# Designing a minibinder for a KTSC domain-containing protein

The target is a KTSC domain-containing protein from Hymenobacter.

Target sequence: MPYSLQTFQSIPFEQQVTVVWNEGKYIATRYEEEDTVGLYHMDGGFFVELYYDSYQNKMVERTNSFSDPEGLEDYTPYVKLNDLM

Starting binder: PSKILLTLEIEAKDHPEIFNDKEKLKEFIEANKIFAESLGEYYKRKYQLEYKSEGIKVAVKLSEDKLTLYVGDDTLSGIDEVELTGPLTINN

Predicted structure:
């Protein structure tokens, strides 16, 4: 049974990371000044970002989970957009 | 002619571990279709685009060199989902 967004957000951070590693489907990577951010889609119909600290050995520092597609806006610079209305 | 809301192009050379593994490529394509559809819904909402019938459609073109996803609505005639081996030529 896939996690719902509500259930995913209710479990502890370490469990969130494990669930994403086991069940998440990778989409894209973006870079912030101090972080690398991986975007994943979860079978329950939501997205999760895993933030990796640039100073740590690929340890996930925090997560961000959401279902509203507004959260995807930061990924448009990493995907070519040919036409906008 | 049809309007394409956005086009996502992903080059195979940037993801050799995915494009060289059929199972990973299938998962990657499915995840990117959902990502593309979600982006389309976001831009539809942001720019208040009118849709006359079904809403966001995604067409996929896969070649040896890249994966291309085209996103649009029902005003985009001729945009269909393509099989992994079927070519679909789309001009920008």
């Amino acid at each position: 049974m896939p996690y719902s967004l509500q259930t995913f957000q209710s479990i502890p951070f370490e469990q969130q990371v494990t669930v994403v590693w086991n069940e998440g489907k990778y989409i894209a990577t973006r870079y912030e000044e101090e972080d690398t951010v991986g975007l994943y889609h979860m079978d329950g119909g939501f997205f999760v970002e895993l933030y990796y600290d640039s100073y740590q050995n690929k340890m996930v520092e925090r997560t961000n989970s959401f279902s509203d597609p507004e959260g995807l806006e930061d990924y448009t610079p990493y995907v070519k957009l040919n036409d906008l209305m | 002619p049809s309007k394409i809301l956005l086009t996502l192009e992903i080059e195979a050379k940037d993801h050799p571990e995915i494009f060289n593994d059929k199972e990973k490529l299938k998962e990657f394509i499915e995840a990117n279709k959902i990502f593309a559809e979600s982006l389309g819904e976001y831009y539809k909402r942001k720019y208040q685009l009118e849709y006359k019938s079904e809403g966001i459609k995604v067409a996929v073109k896969l070649s040896e060199d890249k994966l291309t996803l085209y996103v649009g609505d029902d005003t985009l005639s001729g945009i269909d989902e393509v099989e992994l081996t079927g070519p679909l030529t789309i001009n920008n």

All structures and effects described here come from a structural model, so they are plausible predictions that no measurement has verified.

## Design 1: F28M

If F28M were made, would binding to the target suffer?

Result: Yes, predicted binding suffers badly. Phe28, in the binder's second helix, packs against the target's Tyr26. With methionine there, the model cannot place the binder reliably. A flat aromatic ring probably supports this contact better than a flexible chain does. The starting binder stays.

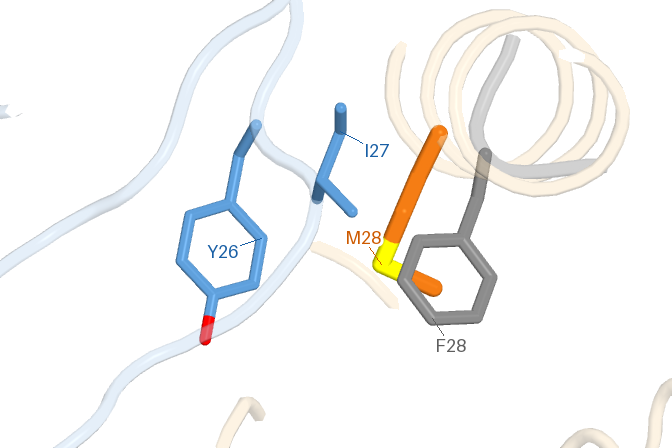
F28M beside the target's Tyr26 and Ile27, with the old side chain in gray, the new one in orange and target residues in blue. Here and below, any dashes link polar atoms that lie close in one sampled model; only those that persist from model to model count as bonds in the text.

## Design 2: F28Q/A31G

Does F28Q/A31G render the binder less effective at binding the target?

Result: Yes, it is predicted to be far less effective, and is dropped. The binder's Phe28 and Ala31 rested on the target's Tyr26 and Lys25, and now no convincing complex emerges. Losing the ring may be enough, as in design 1, though glycine could also loosen the helix.

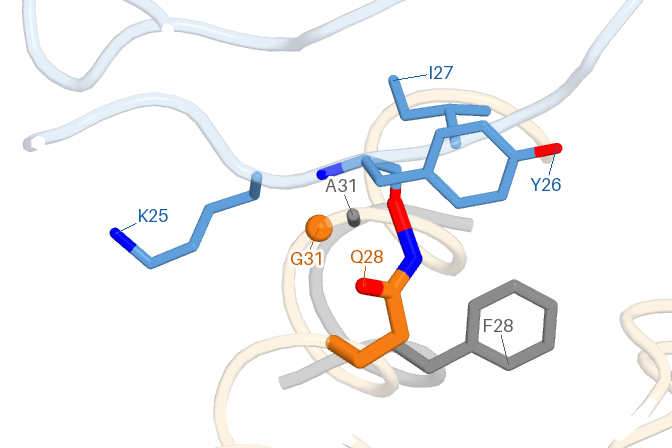
F28Q/A31G with the target's Lys25, Tyr26 and Ile27.

## Design 3: L5A/L8M

How would binding shift if the binder took on L5A/L8M?

Result: It would probably not shift, so the starting binder stays. In the binder's first strand, position 5 gives up packing on the target's Met85 and forms a backbone hydrogen bond with Asn82. Met8 packs on the target's Val79, which Leu8 only grazed. The gains and the loss may cancel.

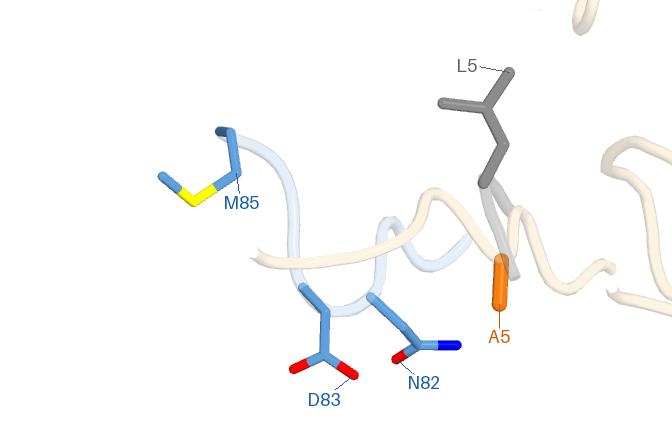
L5A with the target's Asn82, Asp83 and Met85.

## Design 4: E27D/S38A

What does E27D/S38A do to binding?

Result: It enhances predicted binding, and both edits carry forward. In the second helix, Asp27 keeps the contact with the target's Lys25, while Ala38 touches Pro69 as well as Phe47. The binder's Glu41 and Arg45 also settle on Pro69, and its Tyr42 on Thr76, although Tyr42 and Lys46 lose their polar bonds to the target's Glu73. Closer packing may outweigh those bonds, but neither edit can be credited alone.

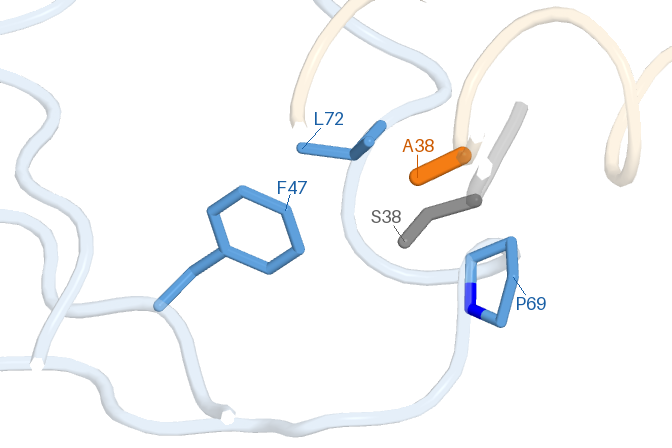
S38A with the target's Phe47, Pro69 and Leu72.

## Design 5: I34V/E41N/R45M

Is the binder worse after I34V/E41N/R45M than the best design so far?

Result: Yes, it is predicted to bind worse, and is set aside. Val34 still meets the target's His41, but positions 41 and 45 both let go of Pro69, and Met45 cannot form arginine's salt bridge with Asp68. The binder's bonds to Glu73 return, apparently without making up the loss.

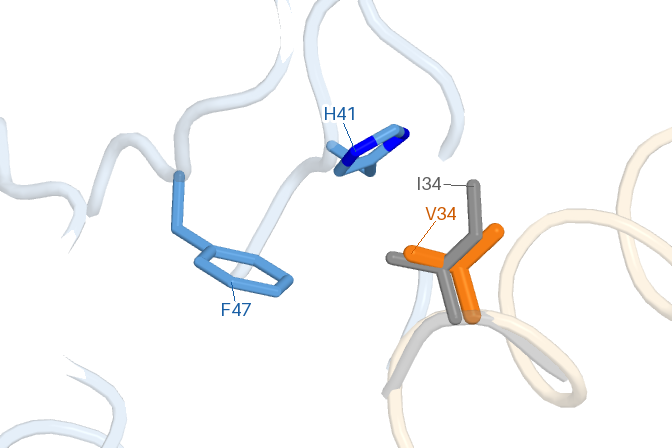
I34V with the target's His41 and Phe47.

## Design 6: L39E

If the binder carried L39E, would binding suffer?

Result: Yes, the model expects it to suffer, so the edit is dropped. Position 39, midway along the second helix, packs on the target's Leu72 with either residue. The binder's Tyr43 gains a hydrogen bond to Thr76 as Tyr42 loses its contact there. The likely cost is a charge pressed against a hydrophobic surface.

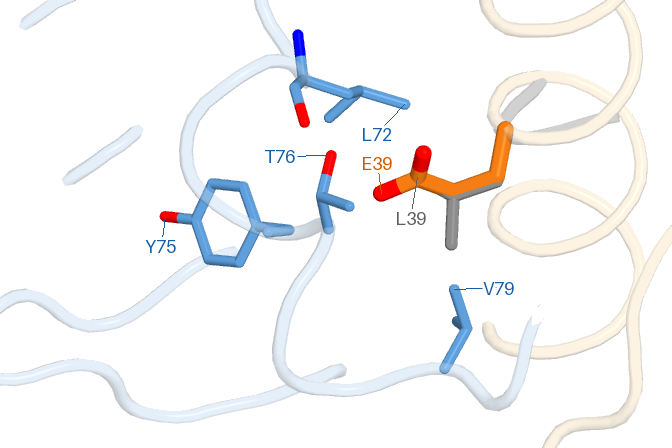
L39E with the target's Leu72, Tyr75, Thr76 and Val79.

## Design 7: L39M

Does L39M make the binder less effective?

Result: No, it is predicted to be more effective, and becomes the best design so far. Leu39 reached only the target's Leu72, whereas Met39 also lies against Tyr75, Thr76 and Val79. Its longer, unbranched chain seems to follow this largely nonpolar surface better.

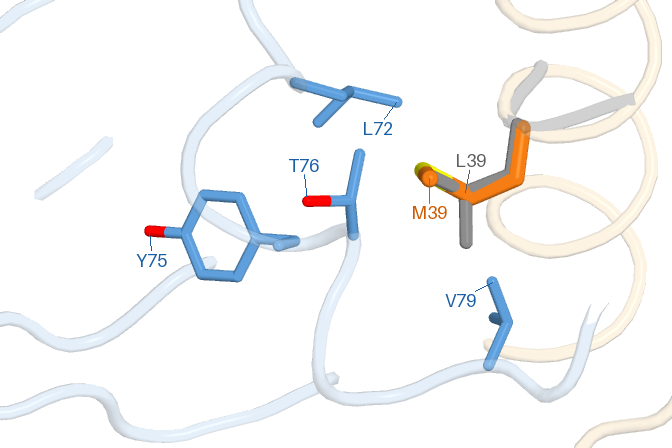
L39M with the target's Leu72, Tyr75, Thr76 and Val79.

## Design 8: S53E

How would binding respond to S53E?

Result: It would probably stay the same, and the edit is not kept. Position 53 sits in a binder loop, where neither serine nor glutamate holds a contact with the target. The added charge appears to have nothing to act on.

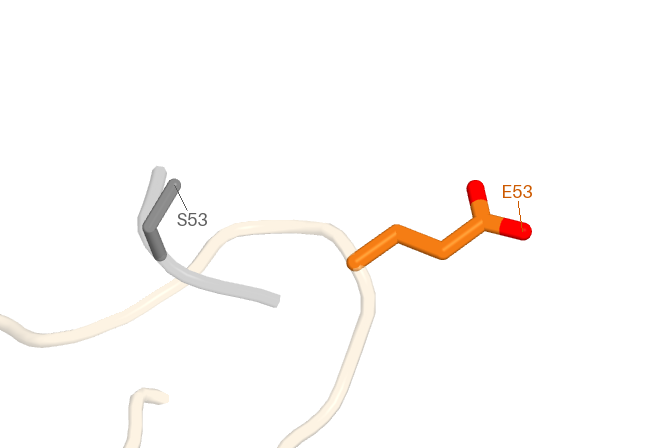
S53E, with the old binder laid onto the new pose and no target residue near enough to draw.

## Design 9: R45D

What effect does R45D have on binding?

Result: It impairs predicted binding, so Arg45 stays. Late in the second helix, this arginine pairs with the target's Asp68 and packs on Pro69. Aspartate does neither, and its shorter chain puts a negative charge near an acidic patch. The binder's Met39 also slips from Tyr75 and Val79, and its Leu5 from Leu81, suggesting that the salt bridge helps seat the wider interface.

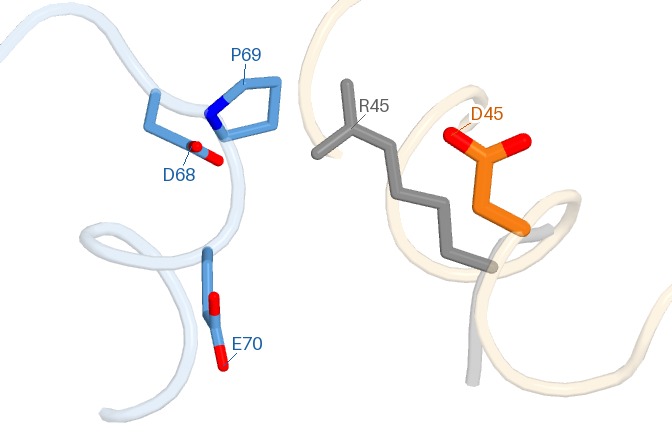
R45D with the target's Asp68, Pro69 and Glu70.

## Design 10: A31L/F35G

Does A31L/F35G leave a worse binder than the best design so far?

Result: Yes, far worse in the prediction, and the pair is discarded. The binder's Ala31 fitted against the target's Lys25 and Ile27, while Phe35 lay among the target's Ile27, Leu39, Leu72 and Tyr75. The model now finds no dependable arrangement. Glycine presumably empties that hydrophobic pocket, and leucine may crowd position 31.

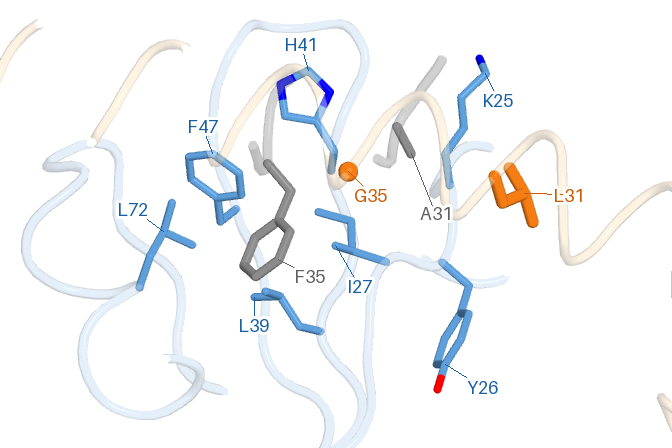
A31L/F35G with the target's Lys25, Tyr26, Ile27, Leu39, His41, Phe47 and Leu72.

## Design 11: E81F

Would binding suffer if E81F were made?

Result: No, it is expected to hold steady, and the edit is left behind. This binder loop position makes no lasting contact with the target before or after, so the new ring has no partner there. The binder's Tyr47 loses contact with the target's Leu81 at little apparent cost.

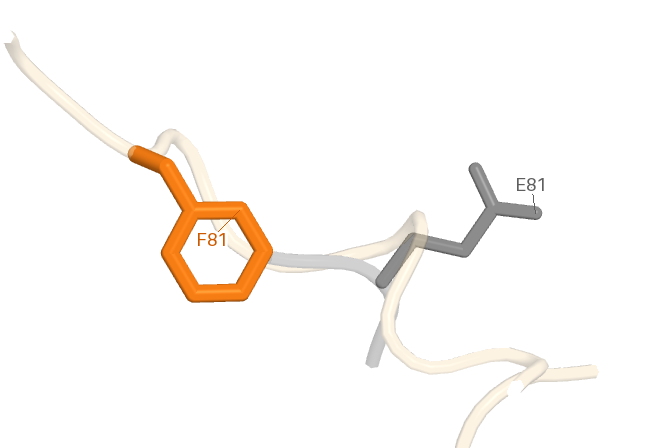
E81F, with the old binder laid onto the new pose and no target residue within drawing range.

## Design 12: F35M/A38I

Does F35M/A38I render the binder less effective?

Result: Yes, the model finds it less effective, and neither edit is kept. Met35 holds on to the target's Ile27 and Leu72 but misses the target's Leu39 and Tyr75. Ile38 adds Pro69 to its Phe47 contact, yet the binder's Met39 loses Tyr75 and Val79. The pocket may be underfilled, or the bulkier residue at 38 may prop the helix away.

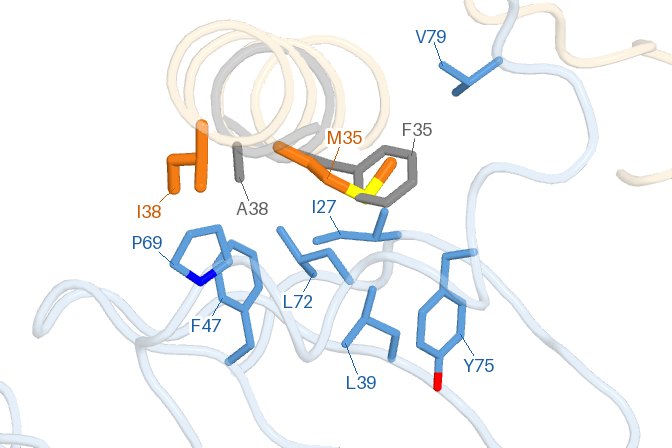
F35M/A38I with the target's Ile27, Leu39, Phe47, Pro69, Leu72, Tyr75 and Val79.

## Design 13: H15N/F35Y/Y47F

How would binding shift with H15N/F35Y/Y47F?

Result: It would likely weaken sharply, so all three are dropped. Loop position 15 still only brushes the target's Tyr26. Tyr35 keeps the neighbors Phe35 had, while Phe47, late in the binder's second helix, retains Leu84 but loses Leu81. The binder's Leu5, Ala38 and Met39 also shed contacts. A hydroxyl in the hydrophobic pocket could be costly, but the contacts do not single out a cause.

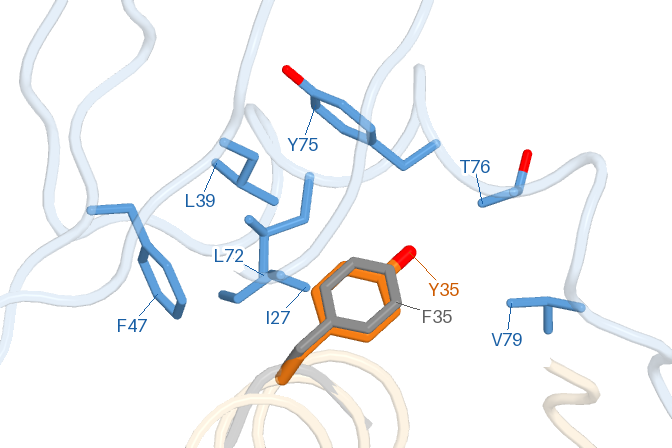
F35Y with the target's Ile27, Leu39, Phe47, Leu72, Tyr75, Thr76 and Val79.

## Design 14: M39Y/Y42Q

What does M39Y/Y42Q do to binding?

Result: It severely impairs predicted binding, and is not carried forward. Tyr39 hydrogen-bonds to the target's Thr76 but loses Tyr75. Gln42 keeps Pro69 and Glu70 without reaching Glu73 or Thr76. The whole binder shifts, breaking contacts with the target's Lys25 and Leu81. A rigid ring may fit poorly at 39, while glutamine offers less surface at 42.

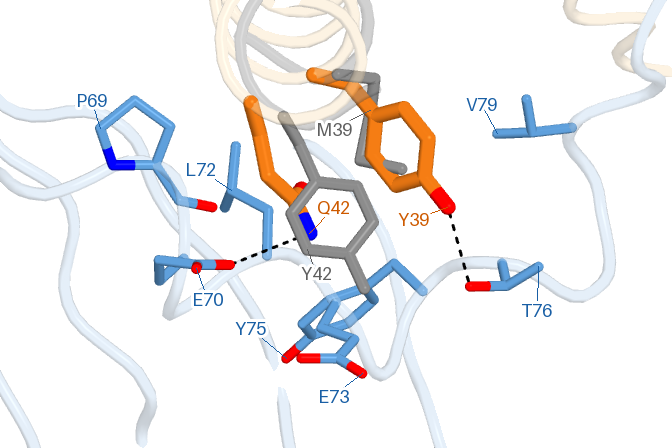
M39Y/Y42Q with the target's Pro69, Glu70, Leu72, Glu73, Tyr75, Thr76 and Val79.

## Design 15: A38S/K52G/S53E

Is the binder worse after A38S/K52G/S53E than the best design so far?

Result: No, it is predicted to bind better, and all three edits carry forward. The restored Ser38 packs on the target's Phe47, as alanine did, and loop positions 52 and 53 stay off the interface. The binder's Arg45 trades its Pro69 contact for an added salt bridge with Glu70, which may explain the gain. S53E alone changed little, but which edit matters here is unresolved.

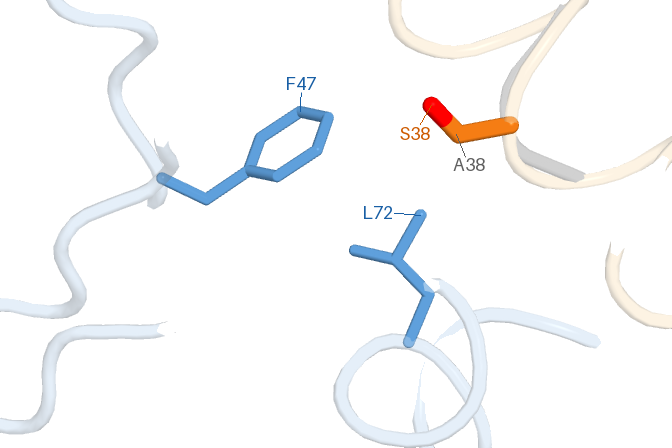
A38S with the target's Phe47 and Leu72.

## Design 16: M39L

If M39L were made now, would binding suffer?

Result: Yes, predicted binding suffers greatly, so Met39 stays. Leucine touches the target's Leu72, Thr76 and Val79 but falls short of Tyr75. The binder's Leu8, Glu41 and Tyr42 lose packing too, and the returning bonds to Glu73 do not compensate. As in design 7, methionine's reach and flexibility seem to matter.

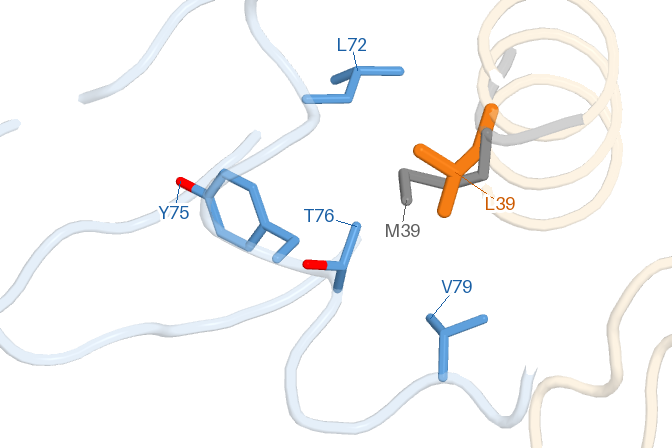
M39L with the target's Leu72, Tyr75, Thr76 and Val79.

## Design 17: I4N/H15M/D27E

Does I4N/H15M/D27E make the binder less effective?

Result: Yes, it is computed to be less effective, and is set aside. Just before the binder's first strand, Asn4 hydrogen-bonds to the target's Asn82, as the Ile4 backbone did. Met15 only skims Tyr26, and Glu27 still rests on Lys25. These nearly unchanged contacts do not explain the decline.

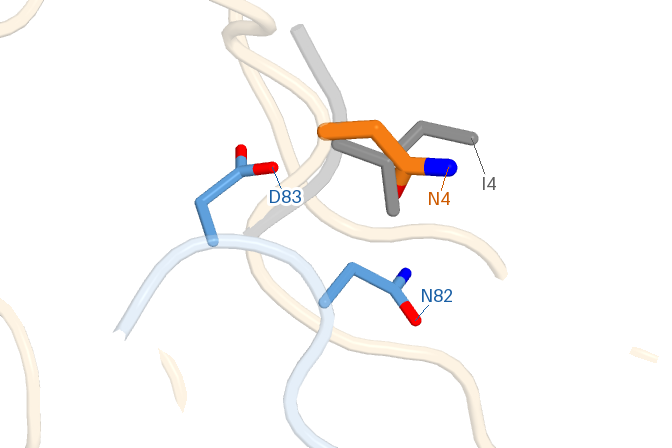
I4N with the target's Asn82 and Asp83.

## Design 18: L5I/L8G/H15M

How would binding change if the binder took on L5I/L8G/H15M?

Result: It would likely weaken, so the edits are dropped. Ile5 keeps the backbone bond to the target's Asn82 but loses leucine's packing on Leu81 and Leu84. Gly8 gives up Val79, as do the binder's Leu6 and Met39. Met15 now packs on Tyr26, but that seems too little to offset the strand's lost hydrophobic contacts.

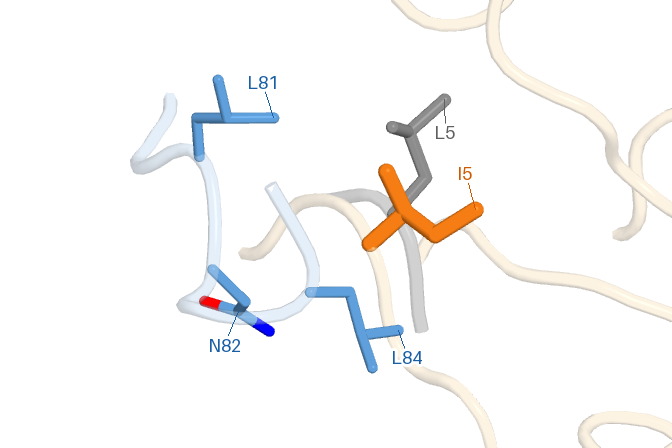
L5I with the target's Leu81, Asn82 and Leu84.

## Design 19: I4V/Y43H/R45N

What effect does I4V/Y43H/R45N have on binding?

Result: It impairs predicted binding, and is not kept. Val4 loses the backbone bond to the target's Asn82. His43 preserves tyrosine's packing on Thr76 and Leu81 and adds a hydrogen bond to Thr76. Asn45, short and neutral, gives up the salt bridges to Asp68 and Glu70. That loss is a plausible cause, given design 9, though it is not isolated here.

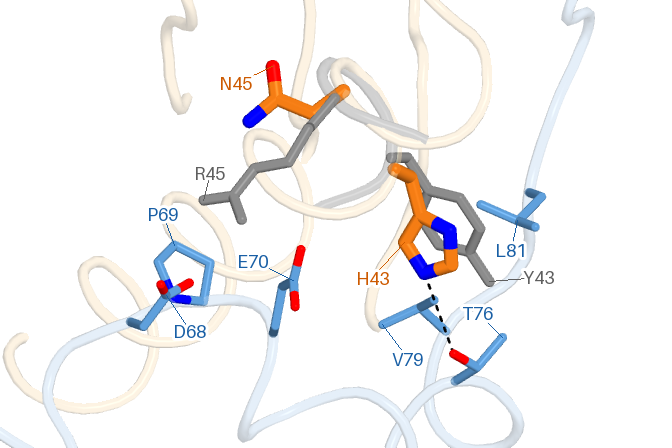
Y43H/R45N with the target's Asp68, Pro69, Glu70, Thr76, Val79 and Leu81.

## The best design overall

Design 15 is the best, differing from the start by E27D/L39M/K52G/S53E. It is predicted to bind far better than the starting binder, and the model is confident of its interface.

Final binder: PSKILLTLEIEAKDHPEIFNDKEKLKDFIEANKIFAESMGEYYKRKYQLEYGEEGIKVAVKLSEDKLTLYVGDDTLSGIDEVELTGPLTINN

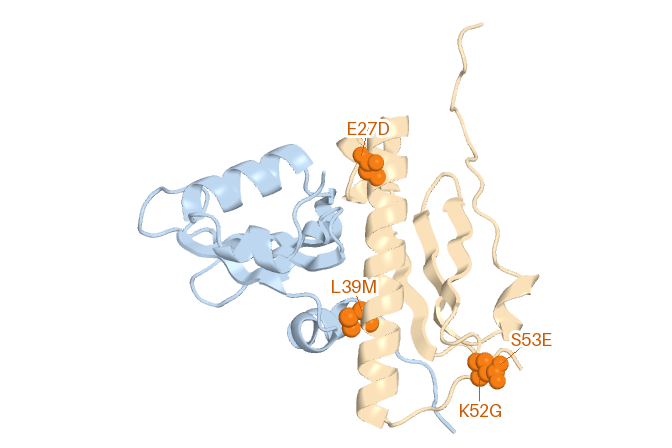
The final complex, with the target in pale blue, the binder in pale orange and side chains that differ from the start as orange spheres.

## What this target wants from a binder

The predictions favor a helix that lays well-fitted hydrophobic side chains along the target. The clearest preferences are phenylalanine at binder position 28, against the target's Tyr26, and methionine at 39, spanning Leu72, Tyr75, Thr76 and Val79. They also favor arginine at 45, facing the target's Asp68 and Glu70.

Other preferences rest on combined edits and are less certain. The binder's Phe35 fills the pocket formed by the target's Ile27, Leu39, Leu72 and Tyr75, flanked by small binder residues at 31 and 38. Binder tyrosines at 42, 43 and 47 cover the target from Pro69 to Leu84. The binder's first strand adds backbone hydrogen bonds to Lys80 and Asn82, with leucines packing on Val79, Leu81 and Leu84.

The predictions argue against removing the rings at binder positions 28 and 35, placing an acid at 39 or 45, or settling for leucine at 39. They show no reward for regaining bonds to the target's Glu73 at the expense of packing, and little effect from lone edits at the binder's loop positions 53 and 81.